Side-chain changes in an antibody Fv directed at a Rouxiella aceris monooxygenase

The target was an antibiotic biosynthesis monooxygenase from Rouxiella aceris, or possibly one domain of it, with this sequence: MEVRIVAPLTVKPEFVEEVTQTLLTIVAASREELGCLQYDLHREIGSSNSFIFYERWRSEEAVAQHEDTEHFKHFVSQLEGKLEKIEIKKMKVLA

The starting binder was an antibody Fv: VH: QVQLVESGGGVVQPGRSLRLSCAASGFDVELYTMHWVRQAPGKGLEWVAIIIALVDTTYYADSVKGRFTISRDNSKNTLHLQMNSLRAEDTAIYYCARNYVEEKKSYNDYALGVWGQGTTVTVSS VL: QSVLTQPPSVSEAPRQRVTISCSGSSSKFGKLAINWYQQFPGKAPKLLIYYNNKRPSGVSDRFSGSKSGTSASLAISGLQSEDEAYYYCAAWDSSLNEMVFGGGTKLTVL

Predicted structure:
């Protein structure tokens, strides 16, 4: 049913300003998708280059549709080579 | 130094399976879009499959769809191509390739900037 | 079967300039970013040009790319015998989620 995603990422220091713009752009585009319930970007407190996405999607199909959008494909292309680390944790609500 | 090294090629009979591996060094395979490209003897380049950076999204050439599976093992930093139901027309050198990334902003062109040396697959009875 | 068409071969004298063409359908070609690869016999391809006209670090400025209408070109100036190779154009078609290669062009330096 509803799928939640937590995606922490660490940006190479020399790309932080550029990547921040890319991250803000995907937030705006993702929020326009019918399957998107919530799409928030956070910067980790105490860090200049660590960010966390928190996302809520209506279904697994909604996540798959999001990953097939042009704005998501463009987002991925913009990030290649500019990250130190990323994790994507897809979750189901238990409580 | 960024490098790709393919392995797992060989001679197999039609209908059999083969698994190719591509060992990556100098970068994490999870963070980059990766491809398989093949070249039959005396022929041009043919794209086979892609796995998108950061996610598990994959796409395949029509000629291999349903038979081949691209995947990566992030813990071993390797890319794989599982090839099932092999046919004579799958005979080729198989190259592993990574997207070219430009330090300056780039466009979504999927140019292949890093290539392995290739591994040869021969499907013959 | 490629949606990108290249001549099978071209030849030109040393120190001269040669162009290799790559053409496609009028309905799609304008949206494609054209990449060019050089391949010597028995070797892996090497990226020469990306995004129509950009050169990766380490590629000689003797190589240049251009795109107009339904055609793209790779130009090689100051031809050297070491430029004898196969040259491929390629593009990602985002509407079909596939990469296509041209058939390749054999360059002979006479």
């Amino acid at each position: 049913m509803e799928v939640r995603i937590v995606a922490p990422l660490t940006v190479k220091p020399e790309f932080v300003e550029e990547v921040t713009q890319t991250l803000l752009t995907i937030v705006a585009a993702s929020r326009e998708e019918l399957g998107c319930l919530q799409y928030d970007l956070h910067r980790e407190i105490g860090s200049s280059n660590s960010f966390i996405f928190y996302e809520r999607w209506r279904s697994e199909e909604a996540v798959a549709q999001h990953e097939d959008t042009e704005h998501f494909k463009h987002f991925v292309s913009q990030l290649e080579g500019k990250l130190e680390k990323i994790e994507i944790k897809k979750m189901k609500v238990l409580a | 130094q960024v490098q790709l090294v393919e392995s797992g090629g060989g001679v197999v009979q039609p209908g059999r399976s083969l698994r190719l591996s591509c060992a990556a060094s100098g970068f994490d395979v999870e963070l980059y879009t990766m491809h398989w490209v093949r070249q039959a003897p005396g022929k041009g380049l043919e794209w086979v499959a892609i796995i998108i950076a950061l996610v598990d999204t994959t796409y395949y050439a029509d000629s291999v769809k349903g038979r081949f599976t691209i995947s990566r093992d992030n813990s071993k930093n390797t890319l794989h191509l599982q090839m099932n139901s092999l046919r004579a027309e799958d005979t080729a050198i198989y190259y592993c390739a990574r997207n070219y990334v430009e330090e300056k902003k780039s466009y979504n062109d999927y140019a292949l900037g890093v290539w392995g040396q290739g591994t040869t697959v021969t499907v013959s009875s | 079967q490629s949606v990108l068409t290249q001549p099978p071969s071209v030849s030109e004298a040393p120190r001269q300039r040669v162009t290799i063409s790559c053409s496609g359908s009028s309905s799609k070609f304008g949206k494609l970013a054209i990449n060019w690869y050089q391949q010597f016999p028995g070797k892996a391809p090497k990226l020469l040009i990306y995004y129509n006209n950009k050169r990766p670090s380490g590629v000689s400025d003797r190589f240049s790319g251009s795109k107009s209408g339904t055609s793209a070109s790779l130009a090689i100036s100051g031809l050297q015998s070491e430029d004898e190779a196969y040259y491929y154009c390629a593009a990602w078609d985002s509407s079909l989620n596939e990469m296509v290669f041209g058939g390749g062009t054999k360059l002979t330096v006479l």

The site comprised helical residues around F15 and E18 and from E67 to L79, a loop from E80 to L83, and the following strand as far as I88. All structures and binding changes described here were predicted by computation, and none was measured. Numbering runs sequentially along each chain and follows no antibody scheme. Binder residues are labelled heavy-chain or light-chain, and unlabelled ones belong to the target.

Step 1 changed T to L at heavy-chain position 33, in CDR-H1. The starting design could not be placed reliably on the target, so the threonine had no assignable contacts. Introduced into this binder, the change was a predicted setback for binding and was dropped. The placement remained uncertain, leaving no contacts to explain the result.

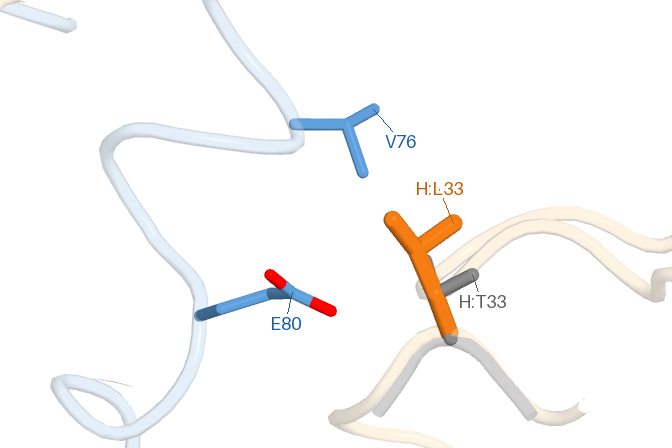
T to L at heavy-chain position 33, with the old side chain in gray, the new one in orange and target residues V76 and E80 in blue. Here and below, any dashes link polar atoms that lie close in one sampled model; the discussion ignores those that don't recur across predictions.

Step 2, again from the unplaced starting design, combined T to S at heavy-chain position 33 with K to R at heavy-chain position 104, in CDR-H3. The pair seemed to enhance predicted affinity, and this design became the current lead. The serine hydrogen-bonded to E80 through both backbone and side chain, while the arginine only grazed F15 and E18. A small hydroxyl group plausibly suited the E80 carboxylate, but neither change could be credited alone.

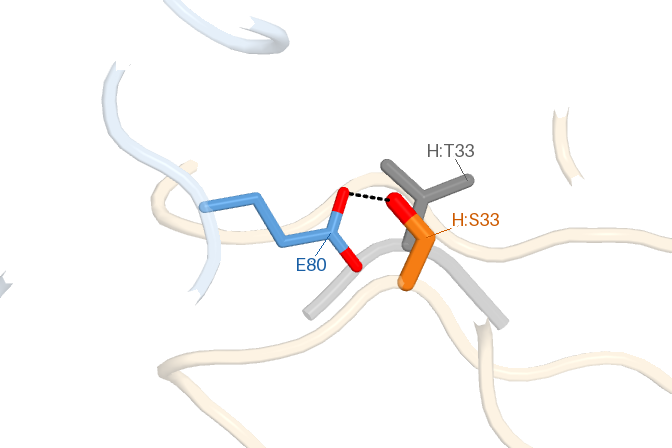
T to S at heavy-chain position 33, shown with target E80.

Step 3 changed V to I at heavy-chain position 101, a CDR-H3 residue that rested against E80. This left modelled binding essentially unchanged, and the valine was kept. Isoleucine lay against E80 too, and heavy-chain N108 gained a hydrogen bond to that glutamate. The extra methylene was apparently tolerated without being useful.

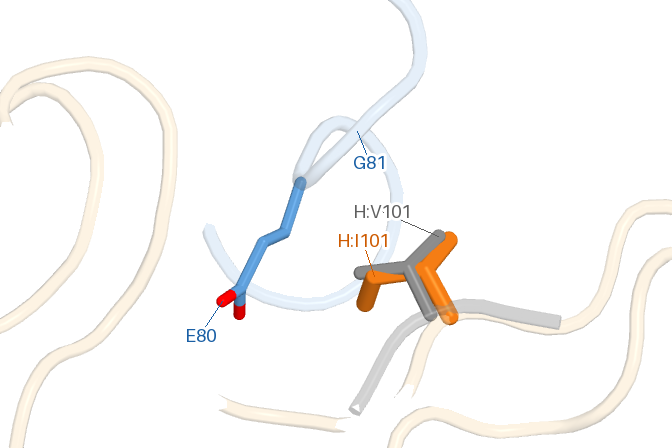
V to I at heavy-chain position 101, shown with target E80 and G81.

Step 4 paired Y to Q at heavy-chain position 32 with Y to D at heavy-chain position 110. The first tyrosine, in CDR-H1, lay against G81, and the second, in CDR-H3, brushed E80. Together the changes were a large setback for predicted binding and were discarded. The binder no longer had a reliable placement. Losing an aromatic ring over G81 or bringing an acid near E80 could have been responsible, but the two effects were not separated.

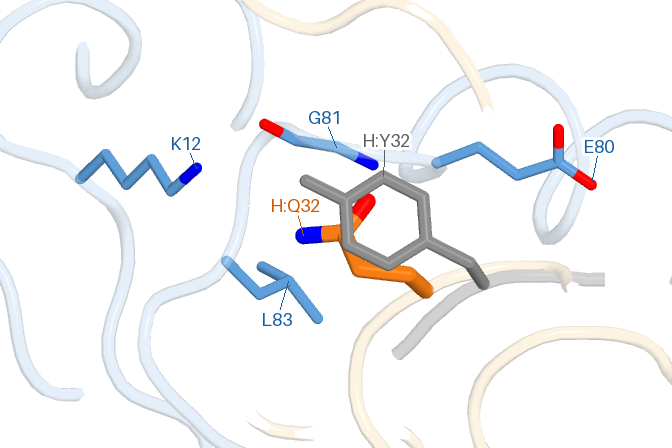
Y to Q at heavy-chain position 32, shown with target K12, E80, G81 and L83.

Step 5 changed N to D at heavy-chain position 108, in CDR-H3, where the asparagine touched and hydrogen-bonded to S77. The change seemed to enhance computed affinity greatly and entered the current lead. Aspartate retained the S77 contacts and added both packing and a hydrogen bond with H74. A carboxylate of almost the same size as the amide can accept hydrogen bonds at both oxygens, which probably let it engage histidine and serine together.

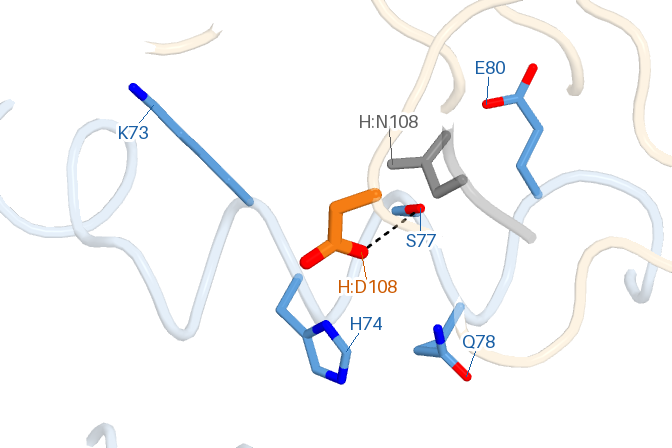
N to D at heavy-chain position 108, shown with target K73, H74, S77, Q78 and E80.

Step 6 changed D to T at heavy-chain position 108, replacing the aspartate that bridged H74 and S77. This sharply weakened predicted binding, so the aspartate stayed. Threonine still touched S77 but made neither hydrogen bond. Its short, neutral side chain probably could not span the two partners.

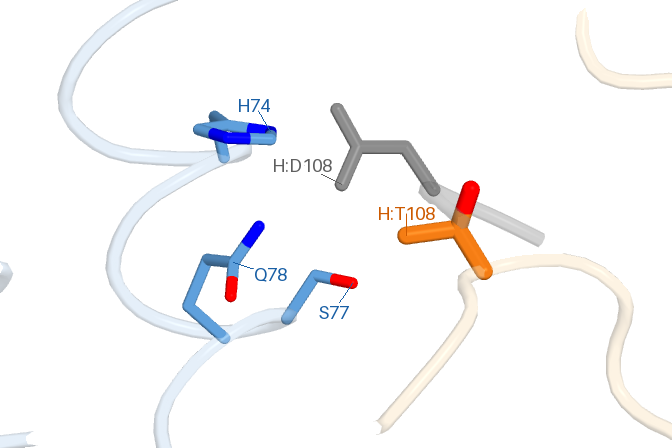
D to T at heavy-chain position 108, shown with target H74, S77 and Q78.

Step 7 replaced the same bridging residue, changing D to Y at heavy-chain position 108. In this binder the change was a major setback for modelled binding and was not retained. Tyrosine found no stable contact with the target, and heavy-chain V101 lost its packing against G81. The ring was probably too bulky for a spot that suited a compact hydrogen-bond acceptor.

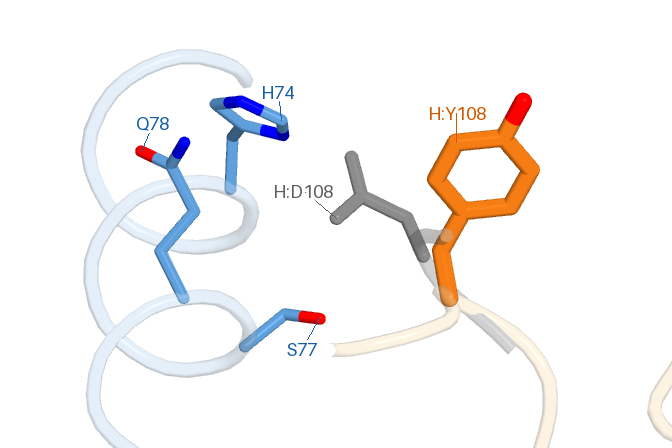
D to Y at heavy-chain position 108, shown with target H74, S77 and Q78.

Step 8 changed L to R at heavy-chain position 54, in CDR-H2, where the leucine nestled among V76, L79, L83 and I86. The change appeared to diminish predicted affinity severely and was rejected. No dependable arrangement of the complex remained. The likely cause was the cost of placing a charged group against an aliphatic patch.

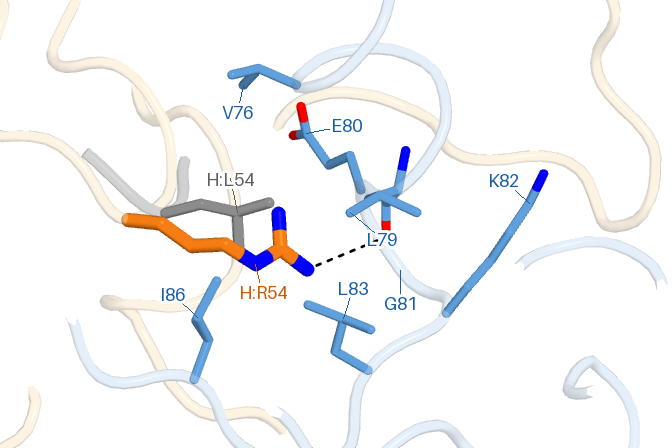
L to R at heavy-chain position 54, shown with target V76, L79 through L83, and I86.

Step 9 changed N to L at heavy-chain position 99, a CDR-H3 residue that touched E80 and hydrogen-bonded to it. This greatly weakened computed binding, and the asparagine was kept. The variant could not be positioned with confidence. Leucine is similar in size but its side chain cannot donate a hydrogen bond, which suggested that E80 needed a polar partner here.

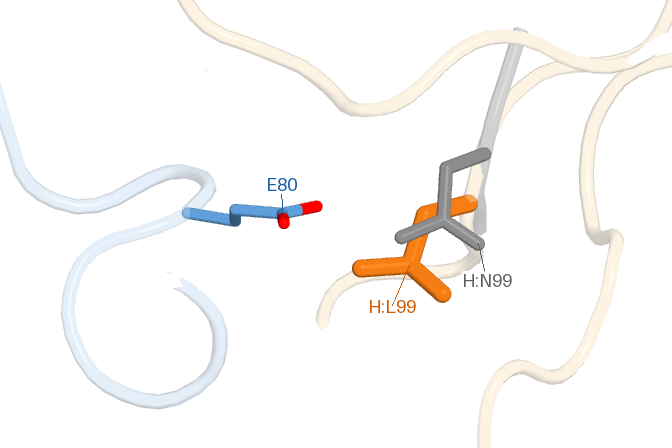
N to L at heavy-chain position 99, shown with target E80.

Step 10 changed L to F at heavy-chain position 54, where the leucine contacted V76, L79, L83 and I86. Introduced into this binder, the change was an improvement for predicted binding and was carried into the current lead. Phenylalanine kept those contacts and also reached E80, probably because the larger ring covered the hydrophobic patch more fully.

Contacts shifted elsewhere as well. Heavy-chain V55 gained packing against E67, and heavy-chain Y59 and K105 gained hydrogen bonds to D68 and S77, respectively. Heavy-chain L31, N99 and V101 lost their respective packing against L83, E80 and G81.

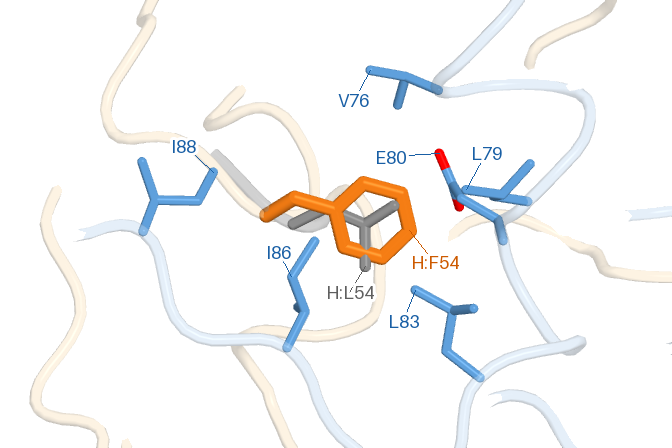
L to F at heavy-chain position 54, shown with target V76, L79, E80, L83, I86 and I88.

Step 11 changed N to D at light-chain position 97, in CDR-L3, where the asparagine hydrogen-bonded to K73. The change seemed to leave predicted affinity intact and was not adopted. Aspartate formed a salt bridge with K73 but also sat near the negatively charged D68, so attraction and repulsion may have cancelled. Heavy-chain N99 regained its packing against E80.

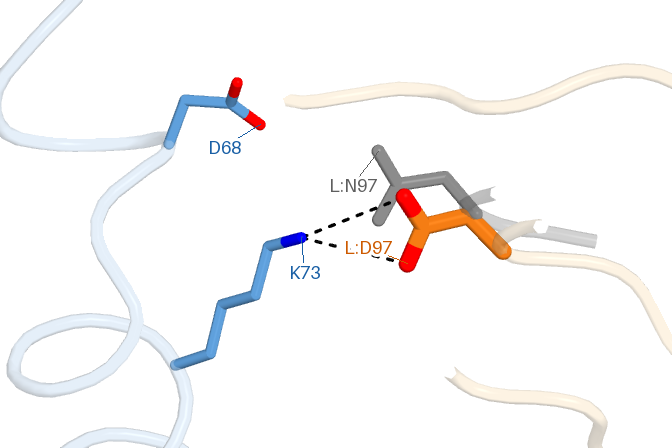
N to D at light-chain position 97, shown with target D68 and K73.

Step 12 changed Y to K at heavy-chain position 32, where the tyrosine rested on G81. This weakened modelled binding substantially, and the tyrosine remained. Lysine made only glancing contact with E80 and G81, and heavy-chain L31 lost its packing against K85. A flat ring probably fitted the exposed backbone at the glycine better than a flexible, charged chain did.

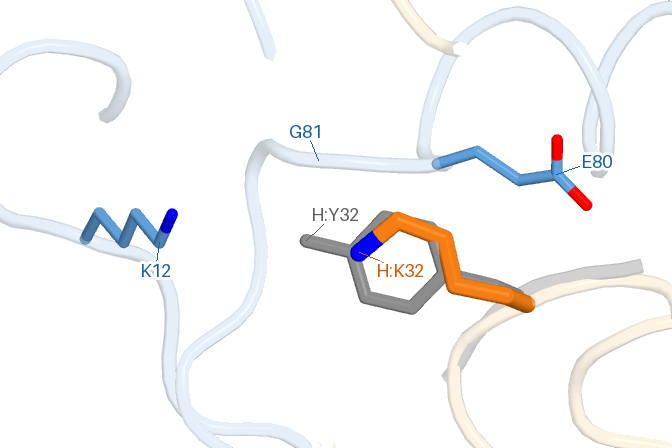
Y to K at heavy-chain position 32, shown with target K12, E80 and G81.

Step 13 changed E to N at heavy-chain position 30, a CDR-H1 residue that just reached I86. In this binder it was a neutral change for predicted binding, and the current lead stood. Asparagine hydrogen-bonded to the I86 backbone, while heavy-chain V55 lost its packing against E67. The gain may have been offset by that loss, or been worth little at the edge of the interface.

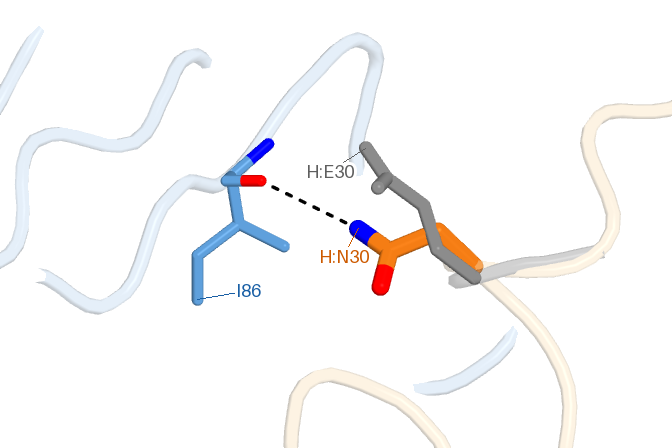
E to N at heavy-chain position 30, shown with target I86.

Step 14 combined S to I at heavy-chain position 33 with V to K at heavy-chain position 55. The serine hydrogen-bonded to E80, and the valine, in CDR-H2, lay against E67 and F72. The pair seemed to diminish computed affinity markedly and was discarded. Isoleucine packed against V76 and E80 and kept the backbone hydrogen bond, but lacked the hydroxyl bond. Lysine kept the valine's contacts, reached I88 and formed a salt bridge with E67.

Packing against E80 passed from heavy-chain A53 and F54 to heavy-chain Y32 and N99, and heavy-chain L31 came away from K85. Crowding around E80 or partial burial of the lysine may have outweighed the new contacts, though neither change was tested alone.

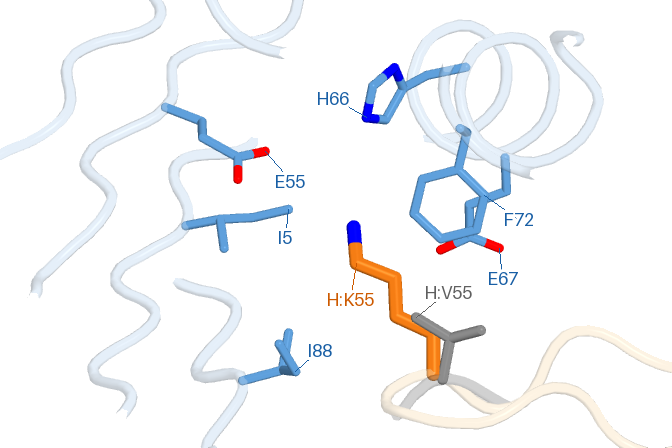
V to K at heavy-chain position 55, shown with target I5, E55, H66, E67, F72 and I88.

Step 15 changed E to G at heavy-chain position 103, in CDR-H3, where the glutamate leaned on F15. This left predicted binding about the same and was not carried forward. Glycine had no persistent target contact. Heavy-chain S106 gained packing against Q78, while S77 lost its hydrogen bond from heavy-chain K105 and its packing with heavy-chain D108. The F15 contact thus appeared dispensable, perhaps because the loop could readjust.

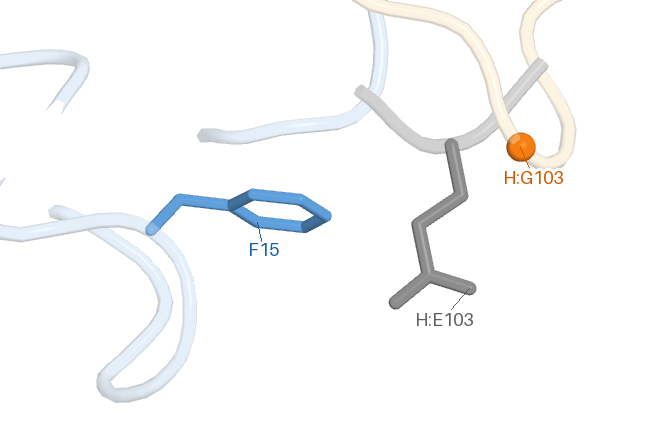
E to G at heavy-chain position 103, shown with target F15.

Step 16 changed S to K at heavy-chain position 33, where the serine held E80 through backbone and side-chain hydrogen bonds. Introduced into this binder, the change was a setback for modelled binding, and the serine was retained. Lysine kept the backbone bond, added packing and a salt bridge with E80, and hydrogen-bonded to S77. However, heavy-chain A53 and F54 lost their packing against E80, and heavy-chain K105 lost its bond to S77. The long side chain probably gained its contacts at its neighbours' expense.

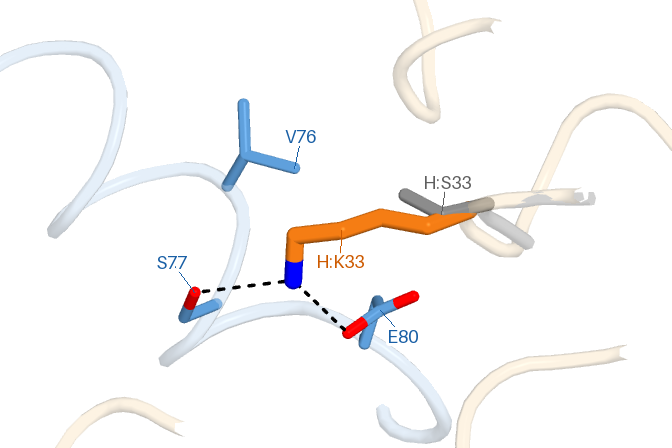
S to K at heavy-chain position 33, shown with target V76, S77 and E80.

Step 17 combined E to N at heavy-chain position 30 with E to G at heavy-chain position 103, replacing the glutamates that grazed I86 and leaned on F15. The pair seemed to leave predicted affinity intact, as each change had separately, and was not adopted. Asparagine again bonded to the I86 backbone, and glycine lightly touched F15 and K82. Heavy-chain R104 gained a backbone hydrogen bond to K82 and heavy-chain S106 met Q78, but the S77 losses of step 15 recurred. Gains and losses apparently balanced.

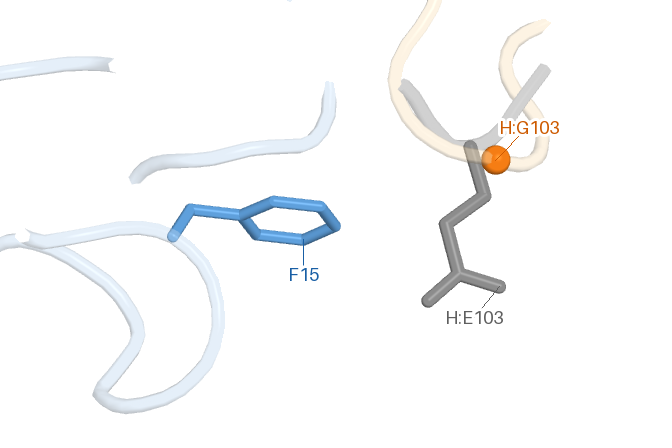
E to G at heavy-chain position 103 within the paired change, shown with target F15.

The best design overall came from step 10, and its predicted binding was far better than that of the start. It carried four heavy-chain changes: T to S at position 33, L to F at position 54, K to R at position 104 and N to D at position 108. Its sequence was: VH: QVQLVESGGGVVQPGRSLRLSCAASGFDVELYSMHWVRQAPGKGLEWVAIIIAFVDTTYYADSVKGRFTISRDNSKNTLHLQMNSLRAEDTAIYYCARNYVEERKSYDDYALGVWGQGTTVTVSS VL: QSVLTQPPSVSEAPRQRVTISCSGSSSKFGKLAINWYQQFPGKAPKLLIYYNNKRPSGVSDRFSGSKSGTSASLAISGLQSEDEAYYYCAAWDSSLNEMVFGGGTKLTVL

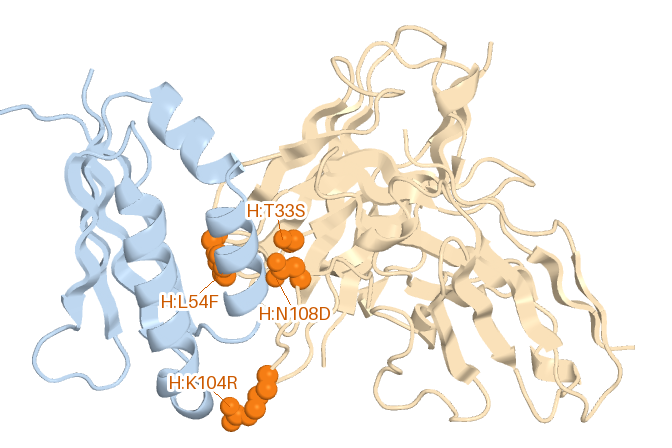
The whole final complex, with the target in pale blue, the binder in pale orange and the side chains that differ from the start as orange spheres.

In the confidently modelled final complex, the heavy chain carried most of the interface. The predictions favored a large hydrophobic residue at heavy-chain position 54 against V76, L79, L83 and I86, with phenylalanine preferred to leucine. At heavy-chain position 108 they favored a compact carboxylate, which in this complex hydrogen-bonded to H74, S77 and Q78. Around E80 they favored small, neutral hydrogen-bond donors, namely heavy-chain S33 and N99, with the aromatic heavy-chain Y32 covering G81. Heavy-chain R104 formed a salt bridge with E18, although its contribution was never isolated.

Heavy-chain positions 30, 101 and 103 and light-chain position 97 tolerated the changes tried without clear benefit. The predictions disfavored positive charge at heavy-chain positions 32 and 54, bulky residues at heavy-chain position 33, and loss of hydrogen bonding at heavy-chain positions 99 and 108. Overall, they favored side chains that matched the local size and polarity of the target, and an added salt bridge did not by itself ensure a gain.